Target, a DUF504 domain-containing protein from Candidatus Thermoplasmatota: MVFPREVLNELRWHPTRSLDKAEITYEHRGAPGDVQVISGSEIVELGRSFFGTEESKIPYHRIRKIRLLGEKGETDKIWEFSP

Starting binder, a nanobody of 117 residues: QVQLQESGGGLVEAGGSLRLSCLGSGLDISNYAMGWFRQAPGKEREFVASIDRTDGATNYADSVKGRFTISRDNAKNTVYLQMSSLKPEDTAVYYCAGAKGSRIDVWGQGTQVTVSS

The site combines a helical patch of the target, carrying Arg5, Asn9, Arg12 and Trp13, with the strand and loop from Val44 to Arg48 and a loop bearing Leu19 and Asp20. The binder gathers around the target's Trp13, lays CDR2 along that strand and reaches Asp20 with CDR3. Numbering is sequential along each chain, with no antibody scheme. All structures and binding effects here are computed and would need testing by experiment.

Each mutant changes the parent, the best binder so far. Changed residues belong to the binder, and the partners they touch belong to the target.

Q: In CDR2, Asp52 forms a salt bridge with Arg12 but lies near the like-charged Glu45. Arg53 grazes Val44 and Glu45, Thr54 hydrogen-bonds to Glu45, and Gly56 brushes Arg48. What do D52E, R53W, T54S and G56Y do?

A: Predicted binding is stronger, and this mutant becomes the parent. Glu52 keeps the salt bridge without the close approach of like charges. Trp53 packs against Glu45 and bonds to the Val44 backbone, Ser54 preserves the Glu45 bond, and Tyr56 makes little contact. A longer acid and a broad ring may suit this strand, though no change is tested alone.

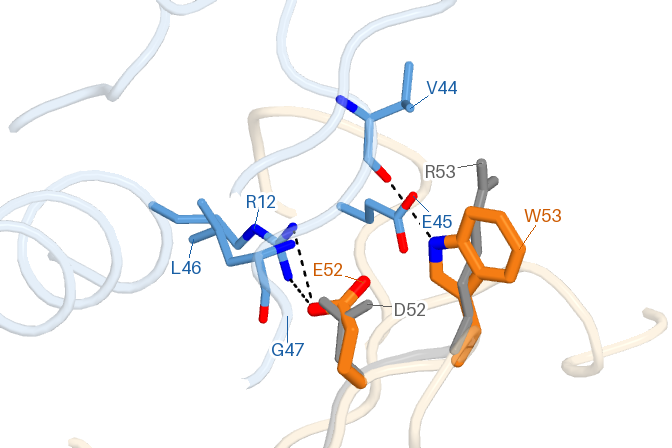
D52E and R53W near target Arg12, Val44 and Glu45, with old side chains gray, new ones orange and target residues blue. Throughout, dashed lines are the polar contacts of just the one model drawn; the text counts only contacts that most of the models share.

Q: Met34 and Gly35 in CDR1 only skim Trp13, while Ser50 in CDR2 packs against it and hydrogen-bonds to it. Asp55 rests on Gly47 and bonds to the Arg48 backbone. How does a mutant with M34L, G35A, S50V and D55H fare?

A: It is predicted to bind far more weakly. Ala35 and Val50 pack against Trp13, Leu34 has no lasting contact, and His55 lies against the target's Phe50. The hydrogen bonds from positions 50 and 55 disappear and Glu52 sits near Glu45's charge, any of which may contribute.

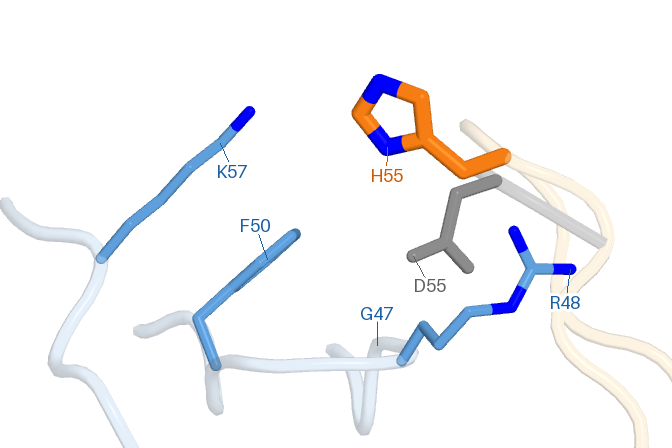
D55H beside target Gly47, Arg48 and Phe50.

Q: Ser50 bonds to Trp13, Glu52 pairs with Arg12, Tyr56 grazes Arg48, and Ala57 lies against Gly47 and Arg48. What follows from S50L, E52R, Y56Q and A57Y?

A: The set is computed to be highly unfavorable, and no reliable bound structure emerges. With no contacts to read, one can only suspect that arginine at 52 repels Arg12 or that the larger residues crowd the site.

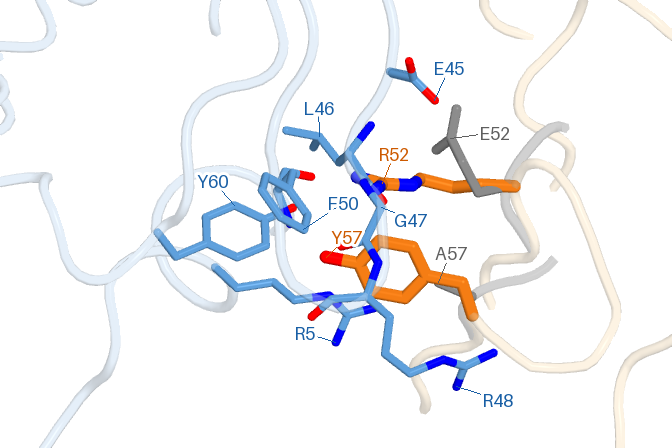
E52R and A57Y, overlaid on the parent's pose, near target Glu45, Leu46 and Arg48.

Q: Gly35 sits at the edge of Trp13, while Glu52, Ser54 and Asp55 bond to Arg12, Glu45 and the Arg48 backbone, respectively. What about G35N, E52Y, S54T and D55G?

A: These changes are expected to hurt badly, leaving the binder's placement uncertain. Tyrosine cannot form the salt bridge and glycine has no side chain to bond with, so CDR2 may lose its anchors.

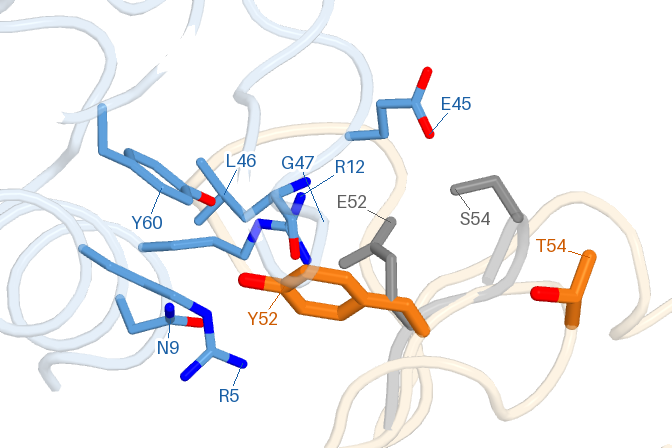
E52Y and S54T, overlaid on the parent's pose, near target Arg12, Glu45 and Leu46.

Q: Ser50 and CDR3's Ala99 pack against Trp13, Ala97 just reaches it, and Glu52 pairs with Arg12. What happens with S50F, E52D, A97Y and A99W?

A: Predicted binding is much weaker, without a dependable pose. Aspartate at 52 made the salt bridge in the starting binder, so the likelier problem is three new aromatic rings competing for the space around Trp13.

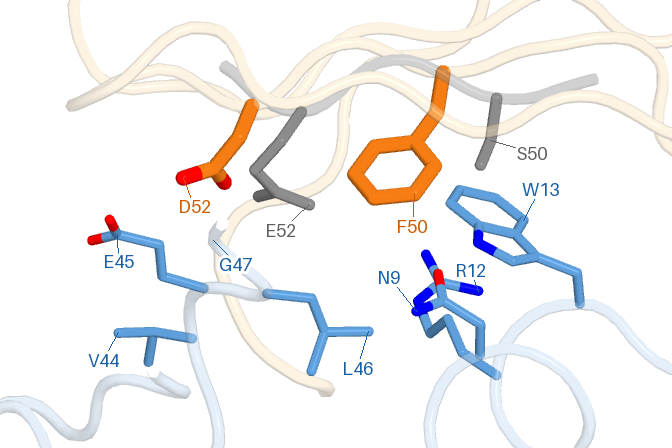
E52D and S50F near target Arg12, Trp13 and Glu45.

Q: Gly35 has no side chain and only slight contact with Trp13. What does G35V do alone?

A: It is expected to help, and it is carried forward. Val35 packs against Trp13, probably filling a gap beside the ring with a compact nonpolar group. The neighbors adjust: Ala33 and Ser50 ease off Trp13, Trp53 trades its bond to Val44 for packing, and Asp55 meets the target's Phe50. Glu52 also lies near Glu45's charge, so that proximity appears tolerable.

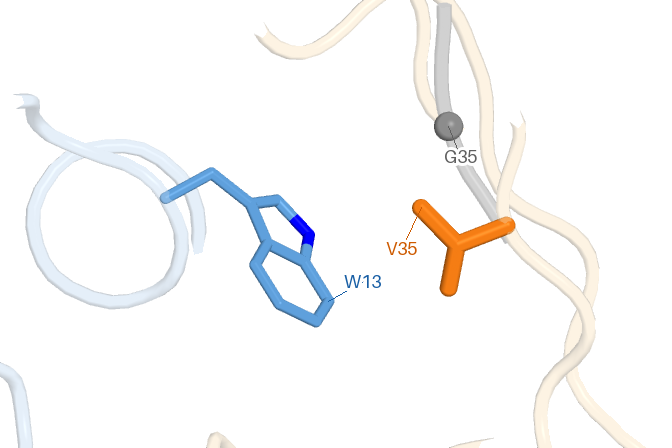
G35V next to target Trp13.

Q: Ala33 in CDR1 grazes Arg12, Glu52 pairs with it, and Ser54 bonds to Glu45. Ser102 in CDR3 touches Leu19 and hydrogen-bonds to Asp20. What is the effect of A33G, E52V, S54K and S102Y?

A: The mutant is predicted to bind much more weakly and cannot be placed with confidence. Valine removes the charge facing Arg12, and replacing both small serines with long side chains may disturb their bonds.

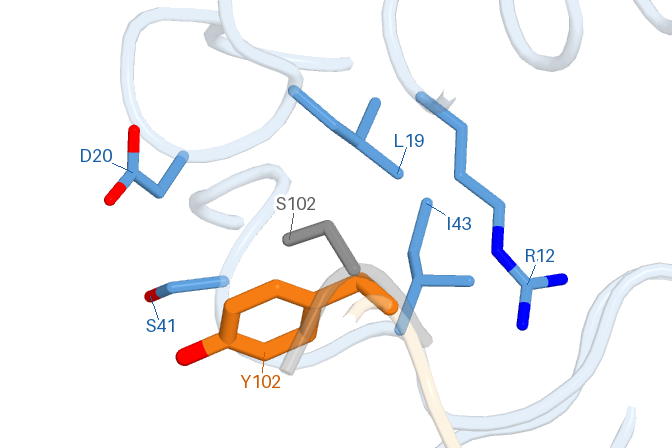
S102Y near target Arg12, Leu19 and Asp20.

Q: Ser50 now only brushes Trp13, as Tyr56 does Arg48, while Glu52 holds Arg12 and Ser102 holds Asp20. How do S50A, E52T, Y56D and S102G turn out?

A: Together they are computed to be very unfavorable, yielding no trustworthy complex. Giving up both the salt bridge and the hydroxyl facing Asp20 is a plausible cause.

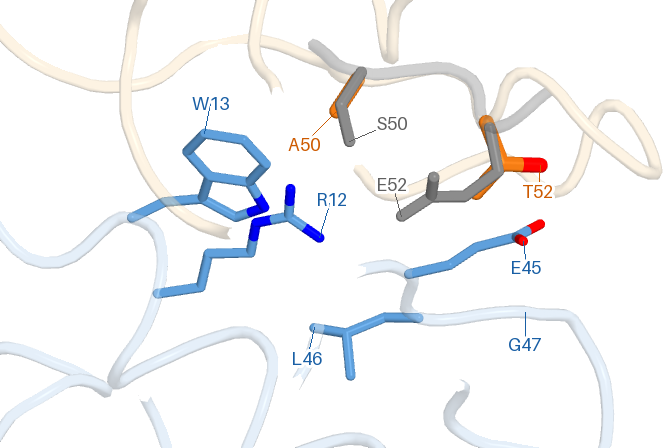
E52T and S50A near target Arg12, Trp13 and Glu45.

Q: Ser50 makes only glancing contact with Trp13. What does S50I do by itself?

A: Predicted binding is essentially unchanged, so the parent stays. Ile50 does pack against Trp13. The position evidently has room for a branched nonpolar side chain, but an added contact need not bring a gain.

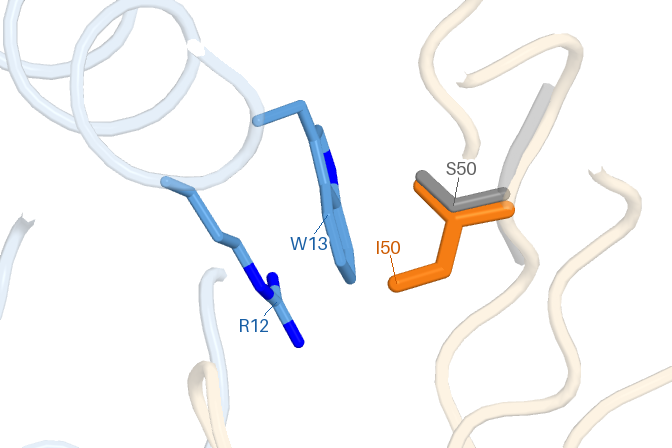
S50I beside target Arg12 and Trp13.

Q: Val35 packs against Trp13, Ser54 bonds to Glu45, Ala57 lies on Gly47 and Arg48, and Asn59 in CDR2 touches Asn9. What comes of V35I, S54A, A57V and N59S?

A: They are expected to hurt considerably. Ile35 still meets Trp13, Val57 touches Arg5 and Arg48, and Ser59 bonds to Arg5 and Asn9. However, Ala54 loses the Glu45 bonds, and Glu52 gains a salt bridge with Arg5 while letting go of Glu45 and the Leu46 backbone. New contacts with the helix seem not to repay a looser hold on the strand.

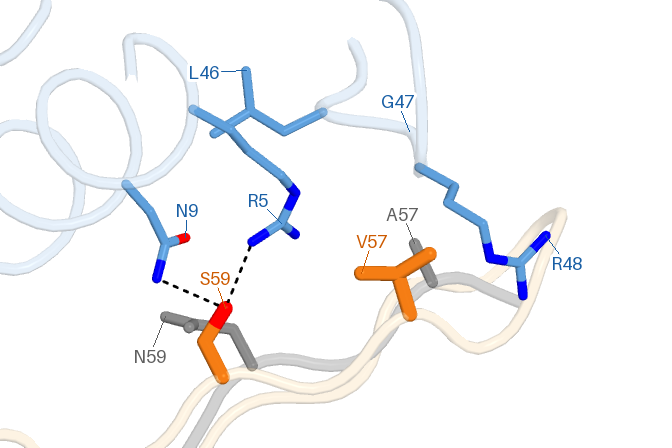
A57V and N59S near target Arg5, Asn9 and Arg48.

Q: Glu52 pairs with Arg12, Ala57 touches Gly47 and Arg48, Ser102 bonds to Asp20, and Ile104 in CDR3 packs against Trp13. What do E52T, A57G, S102E and I104K bring?

A: Predicted binding is far weaker. Thr52 retains only packing on Glu45, Gly57 makes little contact, and Lys104 leaves Trp13. Glu102 bonds to the Leu19 backbone but puts an acid against Asp20. The lost salt bridge and lost nonpolar packing may both matter.

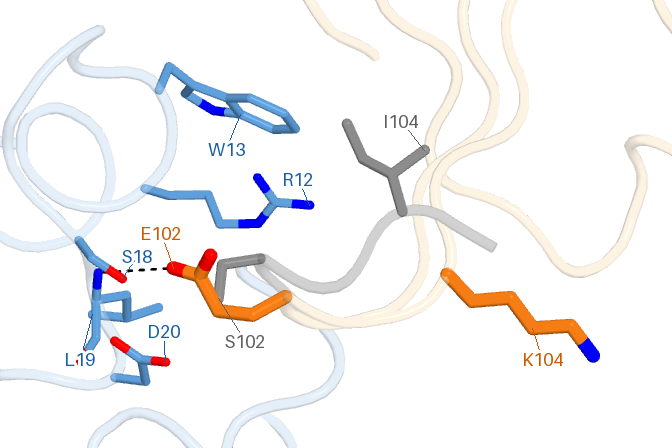
S102E and I104K near target Trp13, Leu19 and Asp20.

Q: Asn59 touches Asn9. In CDR3, Lys100 skims Ile43 and Val44, Ser102 bonds to Asp20, and Ile104 rests on Trp13. How does the binder take N59G, K100M, S102Q and I104G?

A: This combination is computed to be strongly unfavorable. Both glycines keep only faint contacts, and Met100 has no stable partner. Gln102 bonds to the backbone at Gly40 and Ile43 instead of to Asp20, and the binder's Gly101 loses its backbone bond with Val44. CDR3 appears to have slipped out of position.

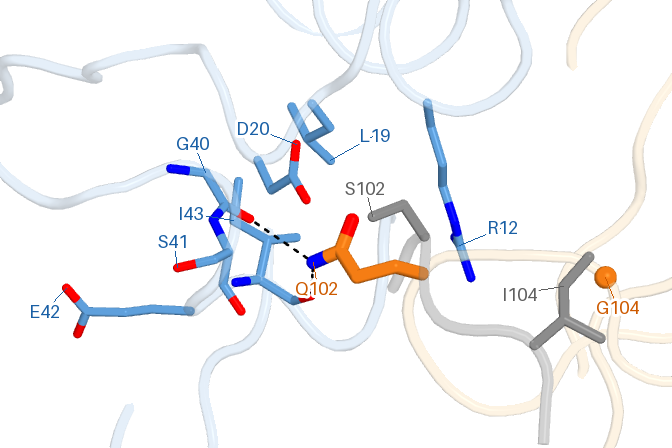
S102Q and I104G near target Asp20, Gly40 and Ile43.

Q: Val35 packs against Trp13, Ser50 grazes it, Asp55 bonds to the Arg48 backbone, and Ser102 bonds to Asp20. What results from V35Y, S50R, D55N and S102L?

A: The mutant is predicted to bind far more weakly, and its position on the target is unresolved. Tyrosine and arginine may overfill the space around Trp13, and leucine offers Asp20 no side-chain hydrogen bond.

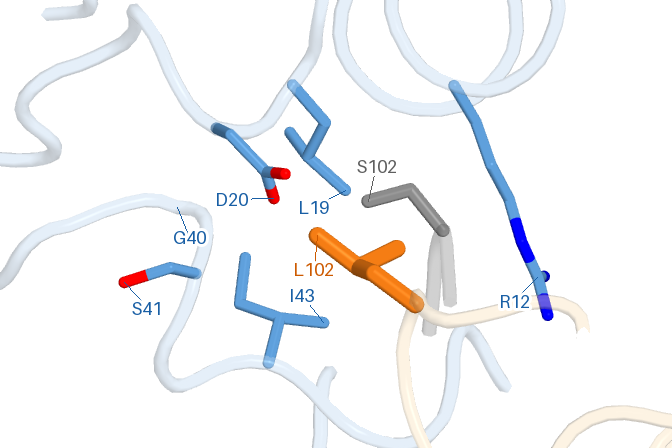
S102L, overlaid on the parent's pose, near target Leu19 and Asp20.

Q: Ser54 bonds to Glu45, Asn59 touches Asn9, and Ser102 bonds to Asp20. Gly101 in CDR3 uses its backbone to bond with Arg12 and Val44. What about S54G, N59T, G101F and S102N?

A: A large drop in binding is predicted. Phe101 packs widely, against Arg12, Leu19 and Ile43 through Leu46. Thr59 bonds to Arg5 and Asn9, and Asn102 keeps the Asp20 bond. Yet the Val44 bond is gone, Gly54 loses contact, and Glu52 releases Glu45 and Leu46. Again, extra contacts seem a poor exchange for hydrogen bonds along the strand.

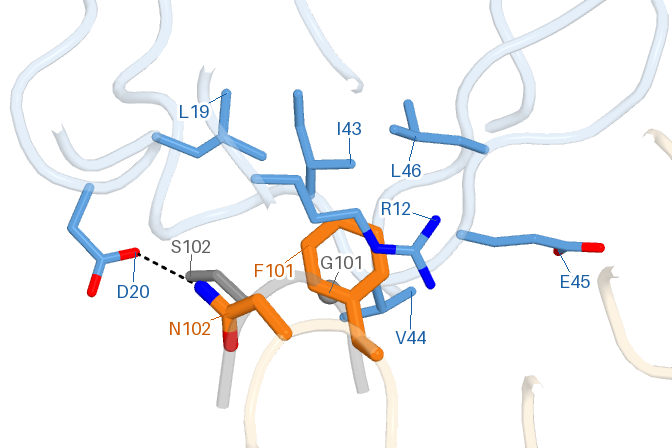
G101F and S102N near target Arg12, Asp20 and Val44.

Q: Asn31 in CDR1 has no lasting contact. Ala33 only brushes Arg12, Ser50 skims Trp13, and Lys100 grazes Ile43 and Val44. What do N31S, A33G, S50I and K100R do?

A: This mutant is predicted to bind more tightly and becomes the parent. Arg100 forms a salt bridge with the target's Glu54, Ile50 packs against Trp13, and Ser31 and Gly33 stay clear of the target. Since S50I alone made no difference, the new charge pair is an attractive explanation, but K100R is not tested separately.

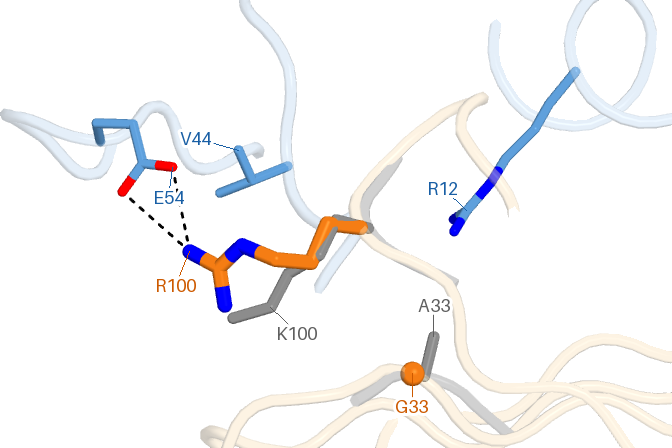
K100R and A33G near target Arg12, Val44 and Glu54.

Q: Val35 packs against Trp13, Ala57 lies on Gly47 and Arg48, Thr58 in CDR2 bonds to Arg5 through its backbone, and Asn59 touches Asn9. How do V35L, A57H, T58W and N59S fare?

A: They are expected to hurt greatly. Leu35 still packs against Trp13, and His57 adds a bond to Arg5, but Trp58 loses contact and Ser59 scarcely reaches Asn9. The larger residues may unseat this end of CDR2, though the contacts do not fully explain so large a loss.

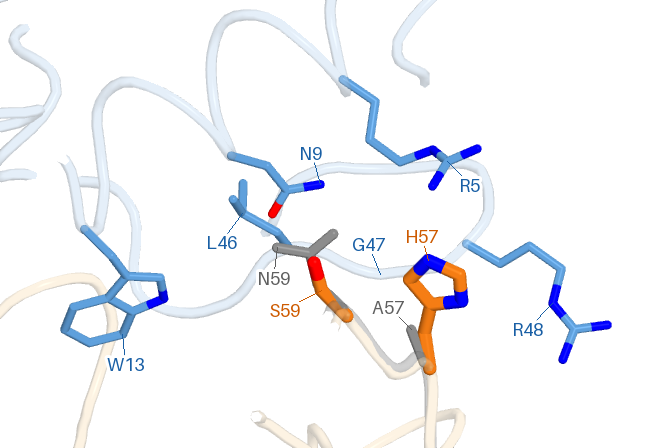
A57H and N59S near target Arg5, Asn9 and Arg48.

The best design carries N31S, A33G, G35V, S50I, D52E, R53W, T54S, G56Y and K100R. It has a confidently modelled interface and is predicted to bind far more tightly than the starting binder.

Final binder: QVQLQESGGGLVEAGGSLRLSCLGSGLDISSYGMVWFRQAPGKEREFVAIIEWSDYATNYADSVKGRFTISRDNAKNTVYLQMSSLKPEDTAVYYCAGARGSRIDVWGQGTQVTVSS

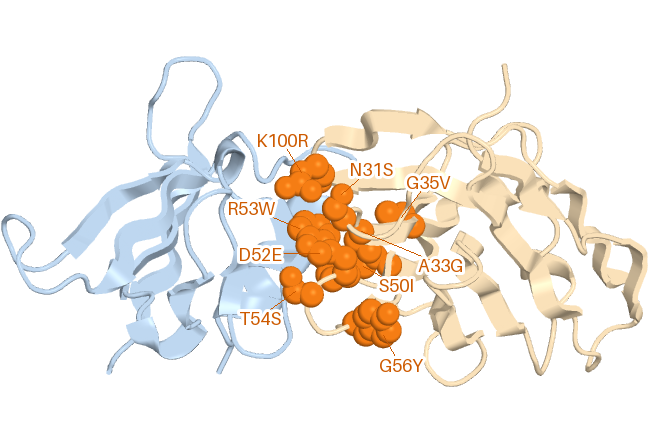
The final complex, with the target pale blue, the binder pale orange and side chains that differ from the start as orange spheres.

The predictions favor a snug nonpolar pocket for the target's Trp13, lined by the binder's Val35, Ile50 and framework residues Phe37 and Phe47. Valine at 35 is the one improvement isolated by a single change, while serine and isoleucine do about equally well at 50.

They also favor complementary charges, with the binder's Glu52 facing Arg12 and its Arg100 facing the target's Glu54. Along the target's strand and loop, the preferred binder has a broad ring at 53 against Val44 and Glu45, a small hydroxyl at 54 for Glu45, and aspartate at 55 for the Arg48 backbone. Binder Ala57, Thr58 and Asn59 complete the CDR2 contacts, Gly101 offers its backbone to Arg12 and Val44, and Ser102 gives Asp20 a hydroxyl.

The predictions argue against crowding Trp13 with further aromatic rings, removing the acid at binder position 52, or trading hydrogen bonds along the strand for contacts elsewhere. These cautions come from mutants with several changes, so they describe patterns and do not fix the blame on any one residue.